Researcher: The target is a glutaredoxin domain-containing protein from Triparma.

Target sequence: MSSRTNRILLLVSENGGSTSAQQGNTRRCTDLLAAKKVCYTTVDGADVSQKSVRDRLFGISGVRGNYPQMFVMVEGSMEKVEFLGSWEKIEEMNELNDLPEEVLTKNPELVTLDMVFNECESTEK

Starting nanobody, numbered sequentially: QLQLVESGGGLVQAGGSMRLSCAASRNIEFYQMGWHRQAPGKQRELVAKILNGITIYADSVKGRFTISRDNTKNTVYLQMNSLKVEDTAVYYCAAYDYVKEEFYWGQGTQVTVSS

Structure prediction before any mutation:
């Protein structure tokens, strides 16, 4: 079954290695996930015990030291992790949610954030 | 030029299953691949797409349809389960080329779901 089996993975940095602006973007990102009722797992890039996972995620995204970074664990699997974007991309995808359905129909290449989140595990019961 | 050929359509009873295939004339690894459908008198609509392993579905098919890709065969599949009369349409395979910003479409395959 392909209903809401994906999980969001959020790469953050809590103590060092991120700027004030990046910390603000991280808060905006977690607020967004909460408002959309989407389950997520965090990886702290400043936590030495998570270094190997962090480095793997940097390899997948090709982006180092820019927080937050959002990934999709396909079917909840750490072996099938896809990069979705840094905050700037996530904000763009979120803004696309507001496009009229006619525009989305005429531009079928567009991917809105809701399209992705609707495939992910929800906090709603 | 990328060519896409759909197969697997036909007549099926409501509640039944069907698998569509889309064979591409060359490597599809770097295309955004998808399935769209058009019922008589309606606009073509997205059914499912696959983005680097992330799958996206229309609400009307979620939980019933599964898109998948086999890069070794340059083929995309649509597994359709629990079919409804409302799923009756011509189904089109689509590939989006990010560099050229162009879509390539197949010729379509008819799916008819009888009650």
């Amino acid at each position: 079954m392909s209903s809401r089996t994906n999980r969001i993975l959020l790469l953050v940095s809590e103590n060092g290695g991120s700027t004030s602006a990046q910390q603000g973007n991280t808060r905006r990102c977690t607020d967004l996930l909460a408002a959309k009722k989407v389950c997520y797992t965090t990886v702290d890039g400043a936590d030495v015990s998570q270094k190997s996972v962090r480095d793997r995620l940097f390899g997948i995204s090709g982006v180092r030291g820019n927080y937050p970074q959002m990934f999709v664990m396909v079917e909840g699997s750490m072996e099938k992790v896809e990069f979705l974007g840094s905050w700037e991309k996530i904000e763009e995808m979120n803004e696309l949610n507001d496009l009229p359905e006619e525009v989305l129909t005429k531009n079928p290449e567009l991917v809105t954030l809701d399209m992705v989140f609707n495939e992910c595990e929800s906090t709603e019961k | 030029q990328l060519q896409l050929v759909e197969s697997g359509g036909g007549l099926v009873q409501a509640g039944g299953s069907m698998r569509l295939s889309c064979a591409a004339s060359r490597n599809i690894e770097f295309y955004q691949m998808g399935w769209h459908r058009q019922a008589p008198g309606k606009q073509r609509e997205l059914v499912a797409k696959i983005l680097n392993g992330i799958t996206i579905y229309a609400d009307s098919v979620k939980g019933r349809f599964t898109i998948s890709r086999d890069n070794t065969k340059n083929t995309v599949y649509l597994q359709m389960n629990s079919l409804k009369v409302e799923d009756t349409a011509v189904y089109y395979c689509a590939a989006y080329d990010y560099v050229k910003e162009e879509f390539y479409w197949g010729q379509g395959t008819q799916v008819t779901v009888s009650s």

Modeller: Every structure and outcome here is a computed prediction, not a laboratory measurement.

Researcher: Is the Y57F mutant a stronger or weaker binder than the starting template?

Modeller: Neither, it is predicted to be about on par, so the template stays. In CDR2, Tyr57 rests against target Glu119 and hydrogen-bonds to it through its own backbone. Phenylalanine loses the packing but keeps the bond, suggesting the hydroxyl matters little.

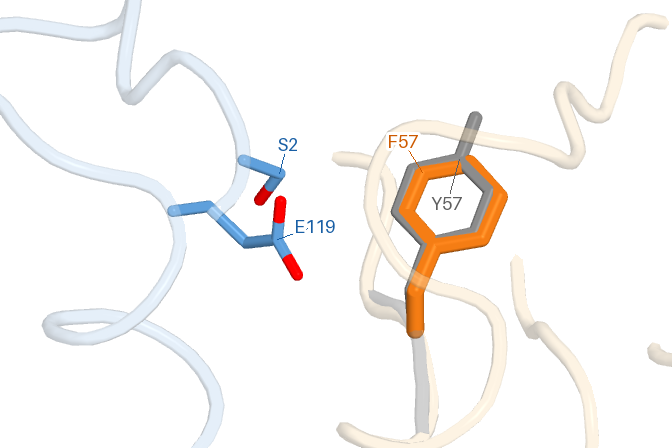
Y57F near target Ser2 and Glu119, with the old side chain gray, the new one orange and target residues blue. In every panel, a dashed line is a polar contact in that particular model; the text goes by what most predictions agree on, which may be fewer bonds.

Researcher: Where does F103Y stand relative to the template?

Modeller: Behind it in predicted binding. Phe103 in CDR3 lies against target loop residues Pro108 and Glu109. With tyrosine, the binder cannot be placed reliably, perhaps because the polar hydroxyl is hard to accommodate there.

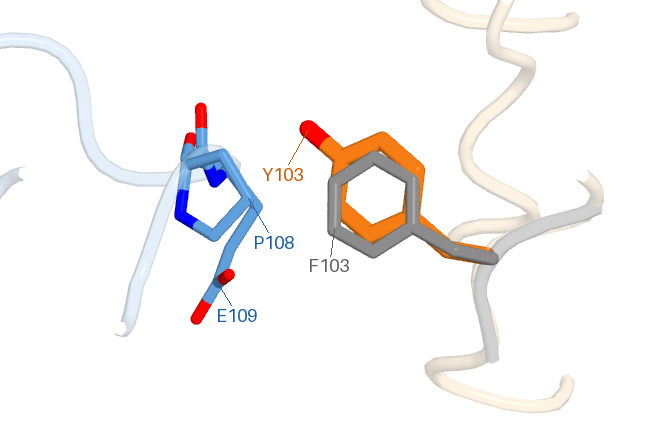
F103Y beside target Pro108 and Glu109.

Researcher: Does N52M disrupt association with the target?

Modeller: Yes, predicted association suffers. Asn52 in CDR2 only grazes target Glu82, yet methionine leaves the binding mode uncertain. So faint a contact does not explain the loss.

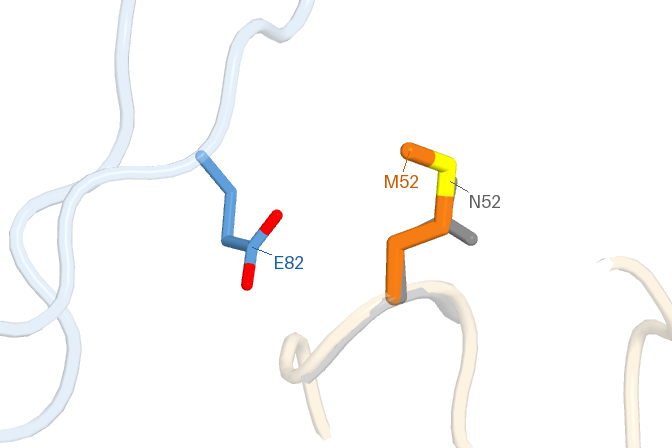
N52M beside target Glu82.

Researcher: Is G53R stronger or weaker than the template?

Modeller: Much stronger in the prediction, and it becomes the template. Gly53 in CDR2 only brushes target Val74 and Glu82, whereas arginine packs against target Lys80. The backbones of binder residues 52, 53 and 54 now hydrogen-bond to Glu82, and Asn52 packs against it too. A better-seated loop plausibly outweighs the contacts lost between binder Leu51 and target Val111, and between binder Lys62 and target Asn118.

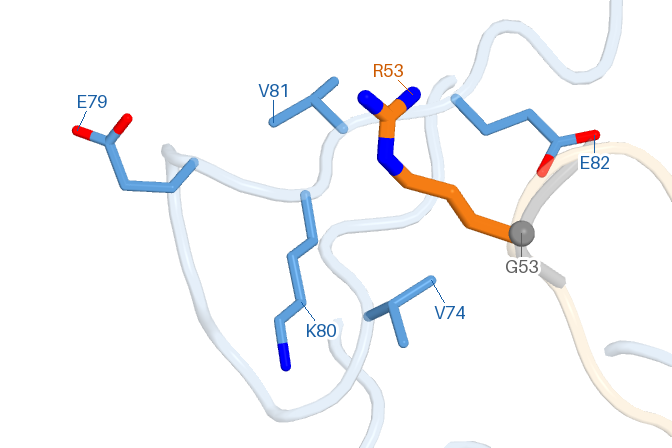
G53R with target Val74, Lys80 and Glu82.

Researcher: Where does I56V stand?

Modeller: Far behind the template in predicted binding. Ile56 in CDR2 sits against Met115 on a target helix, and valine yields no dependable placement. That hydrophobic contact may need isoleucine's extra carbon.

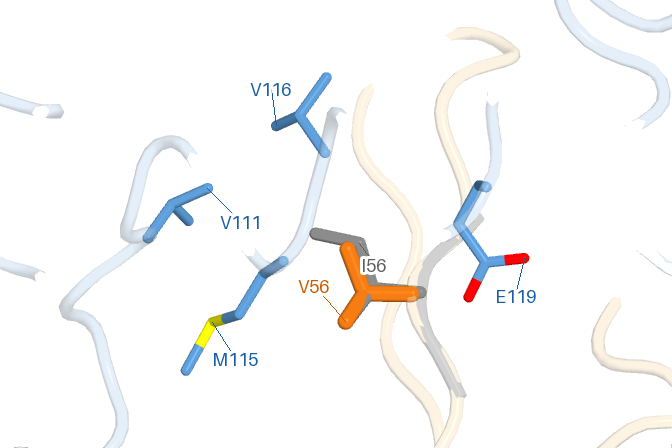
I56V laid onto the earlier design's pose, near target Val111, Met115 and Val116.

Researcher: Does R53K disrupt association?

Modeller: No, predicted association improves, and this mutant becomes the template. Lysine keeps both the packing against target Lys80 and the backbone bond to target Glu82. Both side chains are long and positive, and the contacts do not reveal why lysine does better.

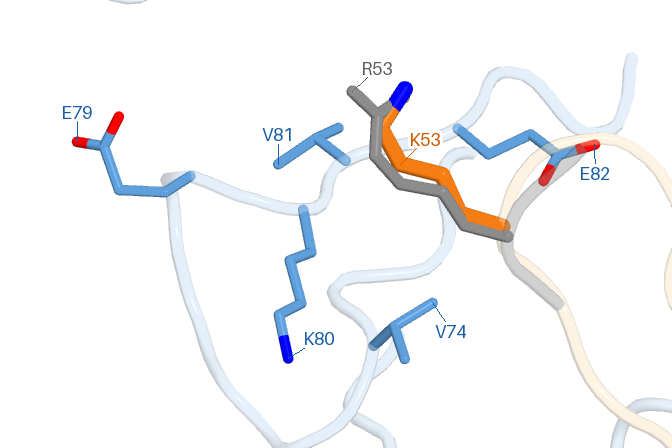
R53K with target Val74, Lys80 and Glu82.

Researcher: Does Q32L make a stronger or weaker binder?

Modeller: A much weaker one, as modelled. Gln32 in CDR1 packs against target Glu109 and hydrogen-bonds to its backbone. Leucine still packs but has no polar group, so the missing bond is the likely cost.

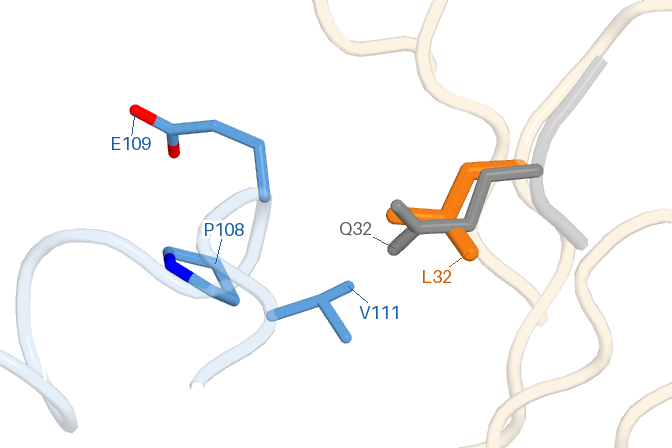
Q32L near target Pro108, Glu109 and Val111.

Researcher: How does I56Y compare with the template?

Modeller: Its predicted binding falls far behind. Isoleucine's contact with target Met115 gives way to an uncertain arrangement. Since smaller valine also fares badly, this site appears to need a particular size and shape.

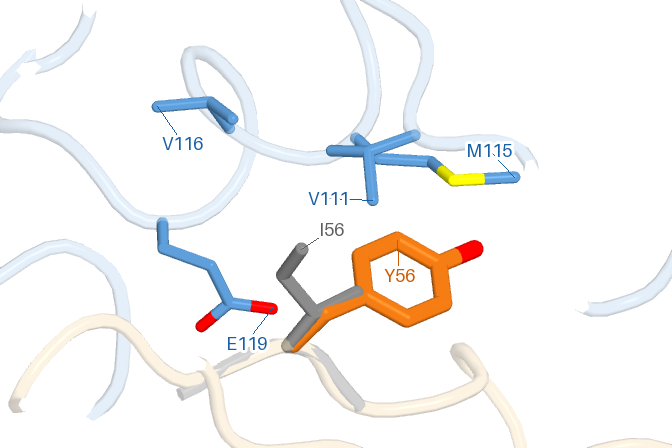
I56Y laid onto the earlier design's pose, near target Val111, Met115 and Val116.

Researcher: Does K49L disrupt association?

Modeller: Yes, severely, in the prediction. Lys49 in CDR2 hydrogen-bonds to the backbone of target Pro108 and Leu110. Leucine has no amine to offer those carbonyls, which probably explains why no reliable complex emerges.

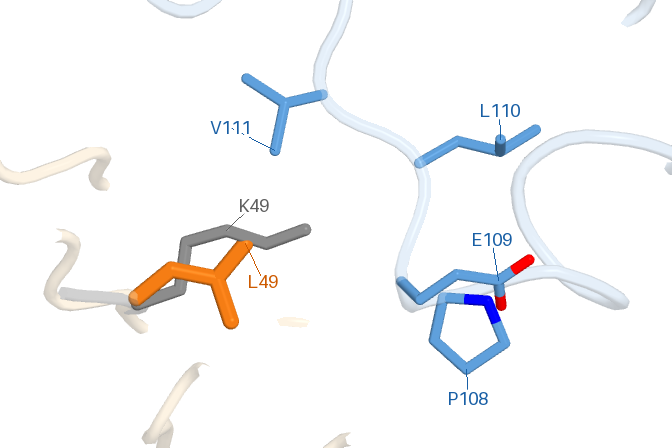
K49L laid onto the earlier design's pose, beside target Pro108 through Val111.

Researcher: Is T55Y stronger or weaker?

Modeller: Predicted to be much weaker, though either residue at this CDR2 position only skims target Glu119. Binder Gln32 loses its bond to target Glu109, and binder Lys53 exchanges packing against target Lys80 for a bond to the neighbouring Val81 backbone. Binder Asn52 now bonds to target Glu82 through its side chain instead of its backbone. The bulky ring may act indirectly, by shifting the loop.

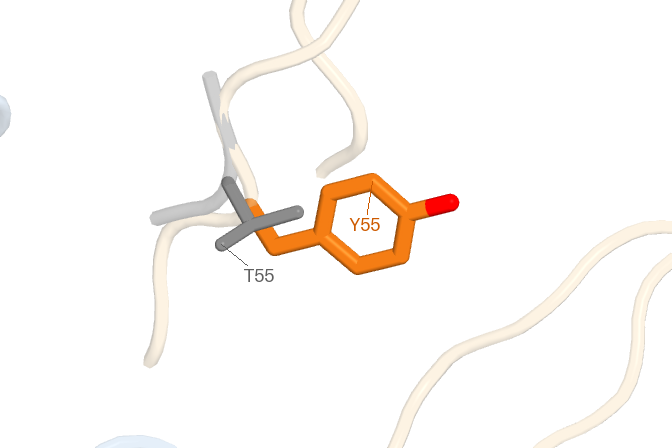
T55Y, with no target residue close enough to draw.

Researcher: Where does N52Y stand?

Modeller: Far behind in computed binding. In this template, Asn52 packs against target Glu82 and makes a backbone bond to it. Tyrosine leaves the binder's position unresolved, possibly because the loop cannot accommodate its ring.

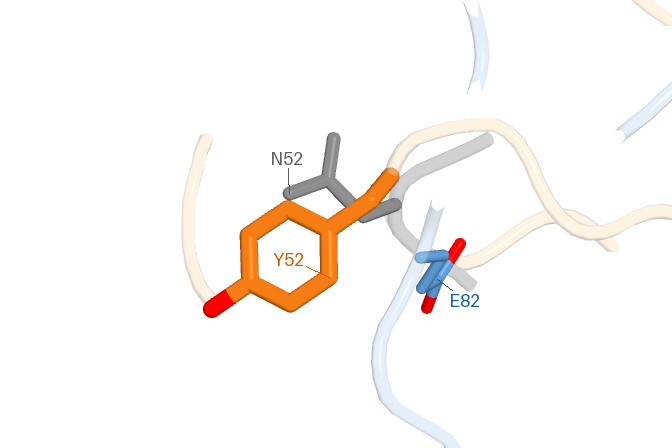
N52Y laid onto the earlier design's pose, beside target Glu82.

Researcher: Does Y57F disrupt association now that the template carries Lys53?

Modeller: No, predicted association is essentially unaffected, and the template keeps tyrosine. Either residue bonds to target Glu119 through its backbone, which needs no hydroxyl.

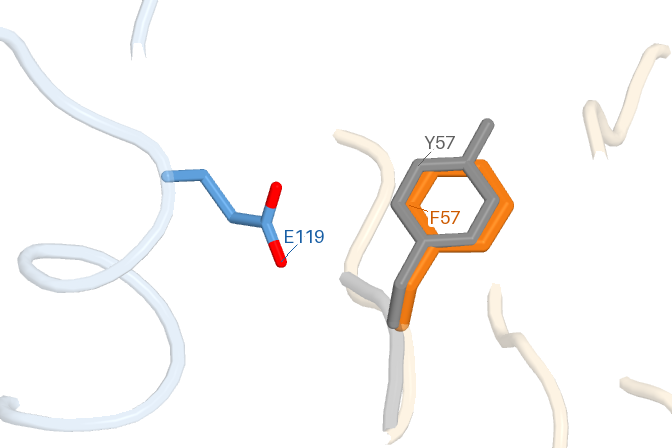
Y57F beside target Glu119.

Researcher: Is N52I stronger or weaker?

Modeller: Much weaker, by the prediction. Isoleucine preserves the packing and backbone bond with target Glu82, but binder Gln32 loses its bond to the target's Glu109 backbone. That loss also accompanies Q32L and T55Y, strengthening the inference that this bond matters.

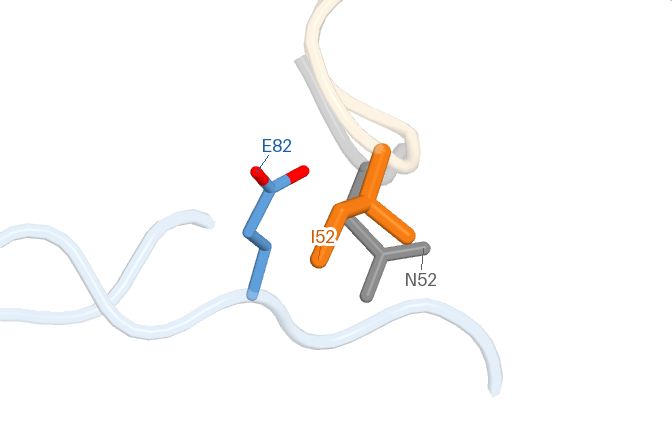
N52I beside target Glu82.

Researcher: How does T55A compare with the template?

Modeller: It is ahead in predicted binding and becomes the template. Alanine, like threonine, scarcely reaches target Glu119, but His36 in the binder's framework gains packing against target Pro108. Taken with the tyrosine mutant, this suggests a small side chain helps the binder settle.

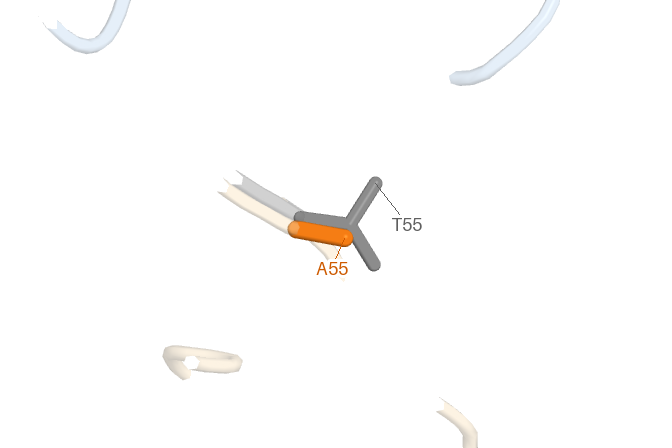
T55A, with no target residue close enough to draw.

Researcher: Does K49V disrupt association?

Modeller: Yes, modelled association is badly disrupted. Valine cannot reproduce lysine's bonds to the backbone of target Pro108 and Leu110, and no trustworthy placement emerges. As with leucine, a hydrophobic group seems no substitute for the amine.

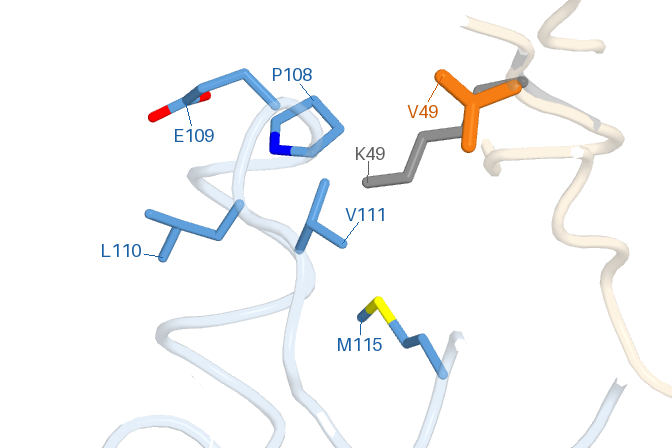
K49V laid onto the earlier design's pose, near target Pro108, Leu110 and Met115.

Researcher: Is N52G stronger or weaker?

Modeller: Weaker, as predicted. Glycine gives up asparagine's packing and backbone bond with target Glu82, and binder Ile54 loses its backbone bond there too. Binder Lys53 gains a salt bridge to Glu82, apparently too little to compensate.

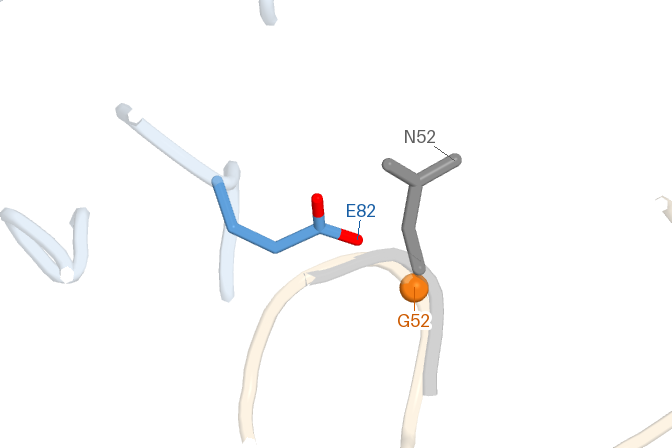
N52G beside target Glu82.

Researcher: Where does K49W stand?

Modeller: Far behind in predicted binding. The bonds to target Pro108 and Leu110 disappear, and the binder adopts a different pose, with tryptophan against target Pro100 and Val103. The large ring probably cannot fill lysine's role at the original site.

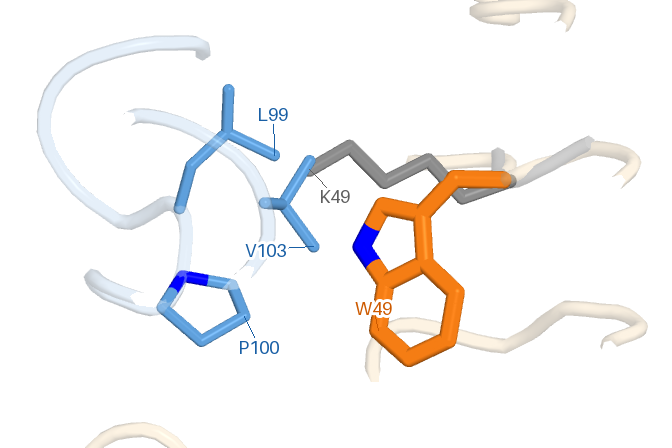
K49W with the old binder laid onto the new pose, near target Leu99, Pro100 and Val103.

Researcher: Which design is best overall?

Modeller: The one carrying G53K, reached through arginine, and T55A. It is predicted to bind far better than the start, and its interface is modelled with confidence.

Final sequence: QLQLVESGGGLVQAGGSMRLSCAASRNIEFYQMGWHRQAPGKQRELVAKILNKIAIYADSVKGRFTISRDNTKNTVYLQMNSLKVEDTAVYYCAAYDYVKEEFYWGQGTQVTVSS

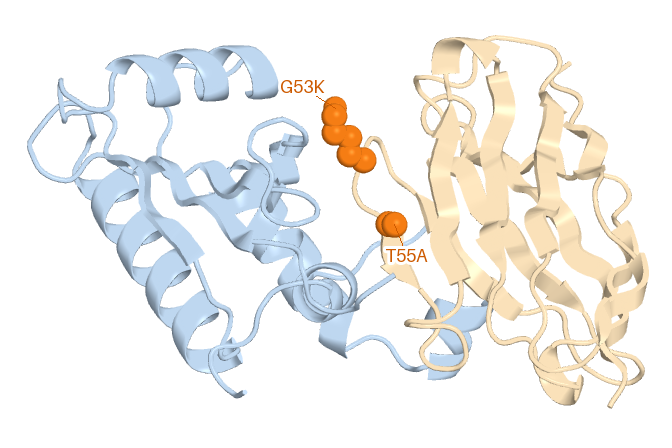
The final complex, with the target pale blue, the binder pale orange and the changed side chains, Lys53 and Ala55, as orange spheres.

Researcher: What does this target want from a binder?

Modeller: The predictions favor polar side chains that hydrogen-bond to the backbone of the target's Pro108 to Leu110 loop, supplied by binder Gln32 and Lys49. Binder His36, Tyr96 and Phe103 pack around that loop, with phenylalanine preferred to tyrosine at 103. Against target Met115, binder position 56 favors isoleucine over both valine and tyrosine.

Near the target's Glu82 strand, they favor backbone bonds from binder residues 52 to 54, with asparagine at 52 and a long side chain at 53, lysine ahead of arginine. Small alanine does best of those tried at 55, while 57 accepts tyrosine or phenylalanine. Binder Leu51 and Ile54 meet target Val111 and Val72 respectively, and binder Lys62 forms a salt bridge with target Glu119, though no mutant tests those side chains.

The predictions argue against hydrophobic replacements at binder positions 32 and 49, a bulky ring at 55, resizing Ile56, and exchanging Asn52 for methionine, tyrosine, isoleucine or glycine.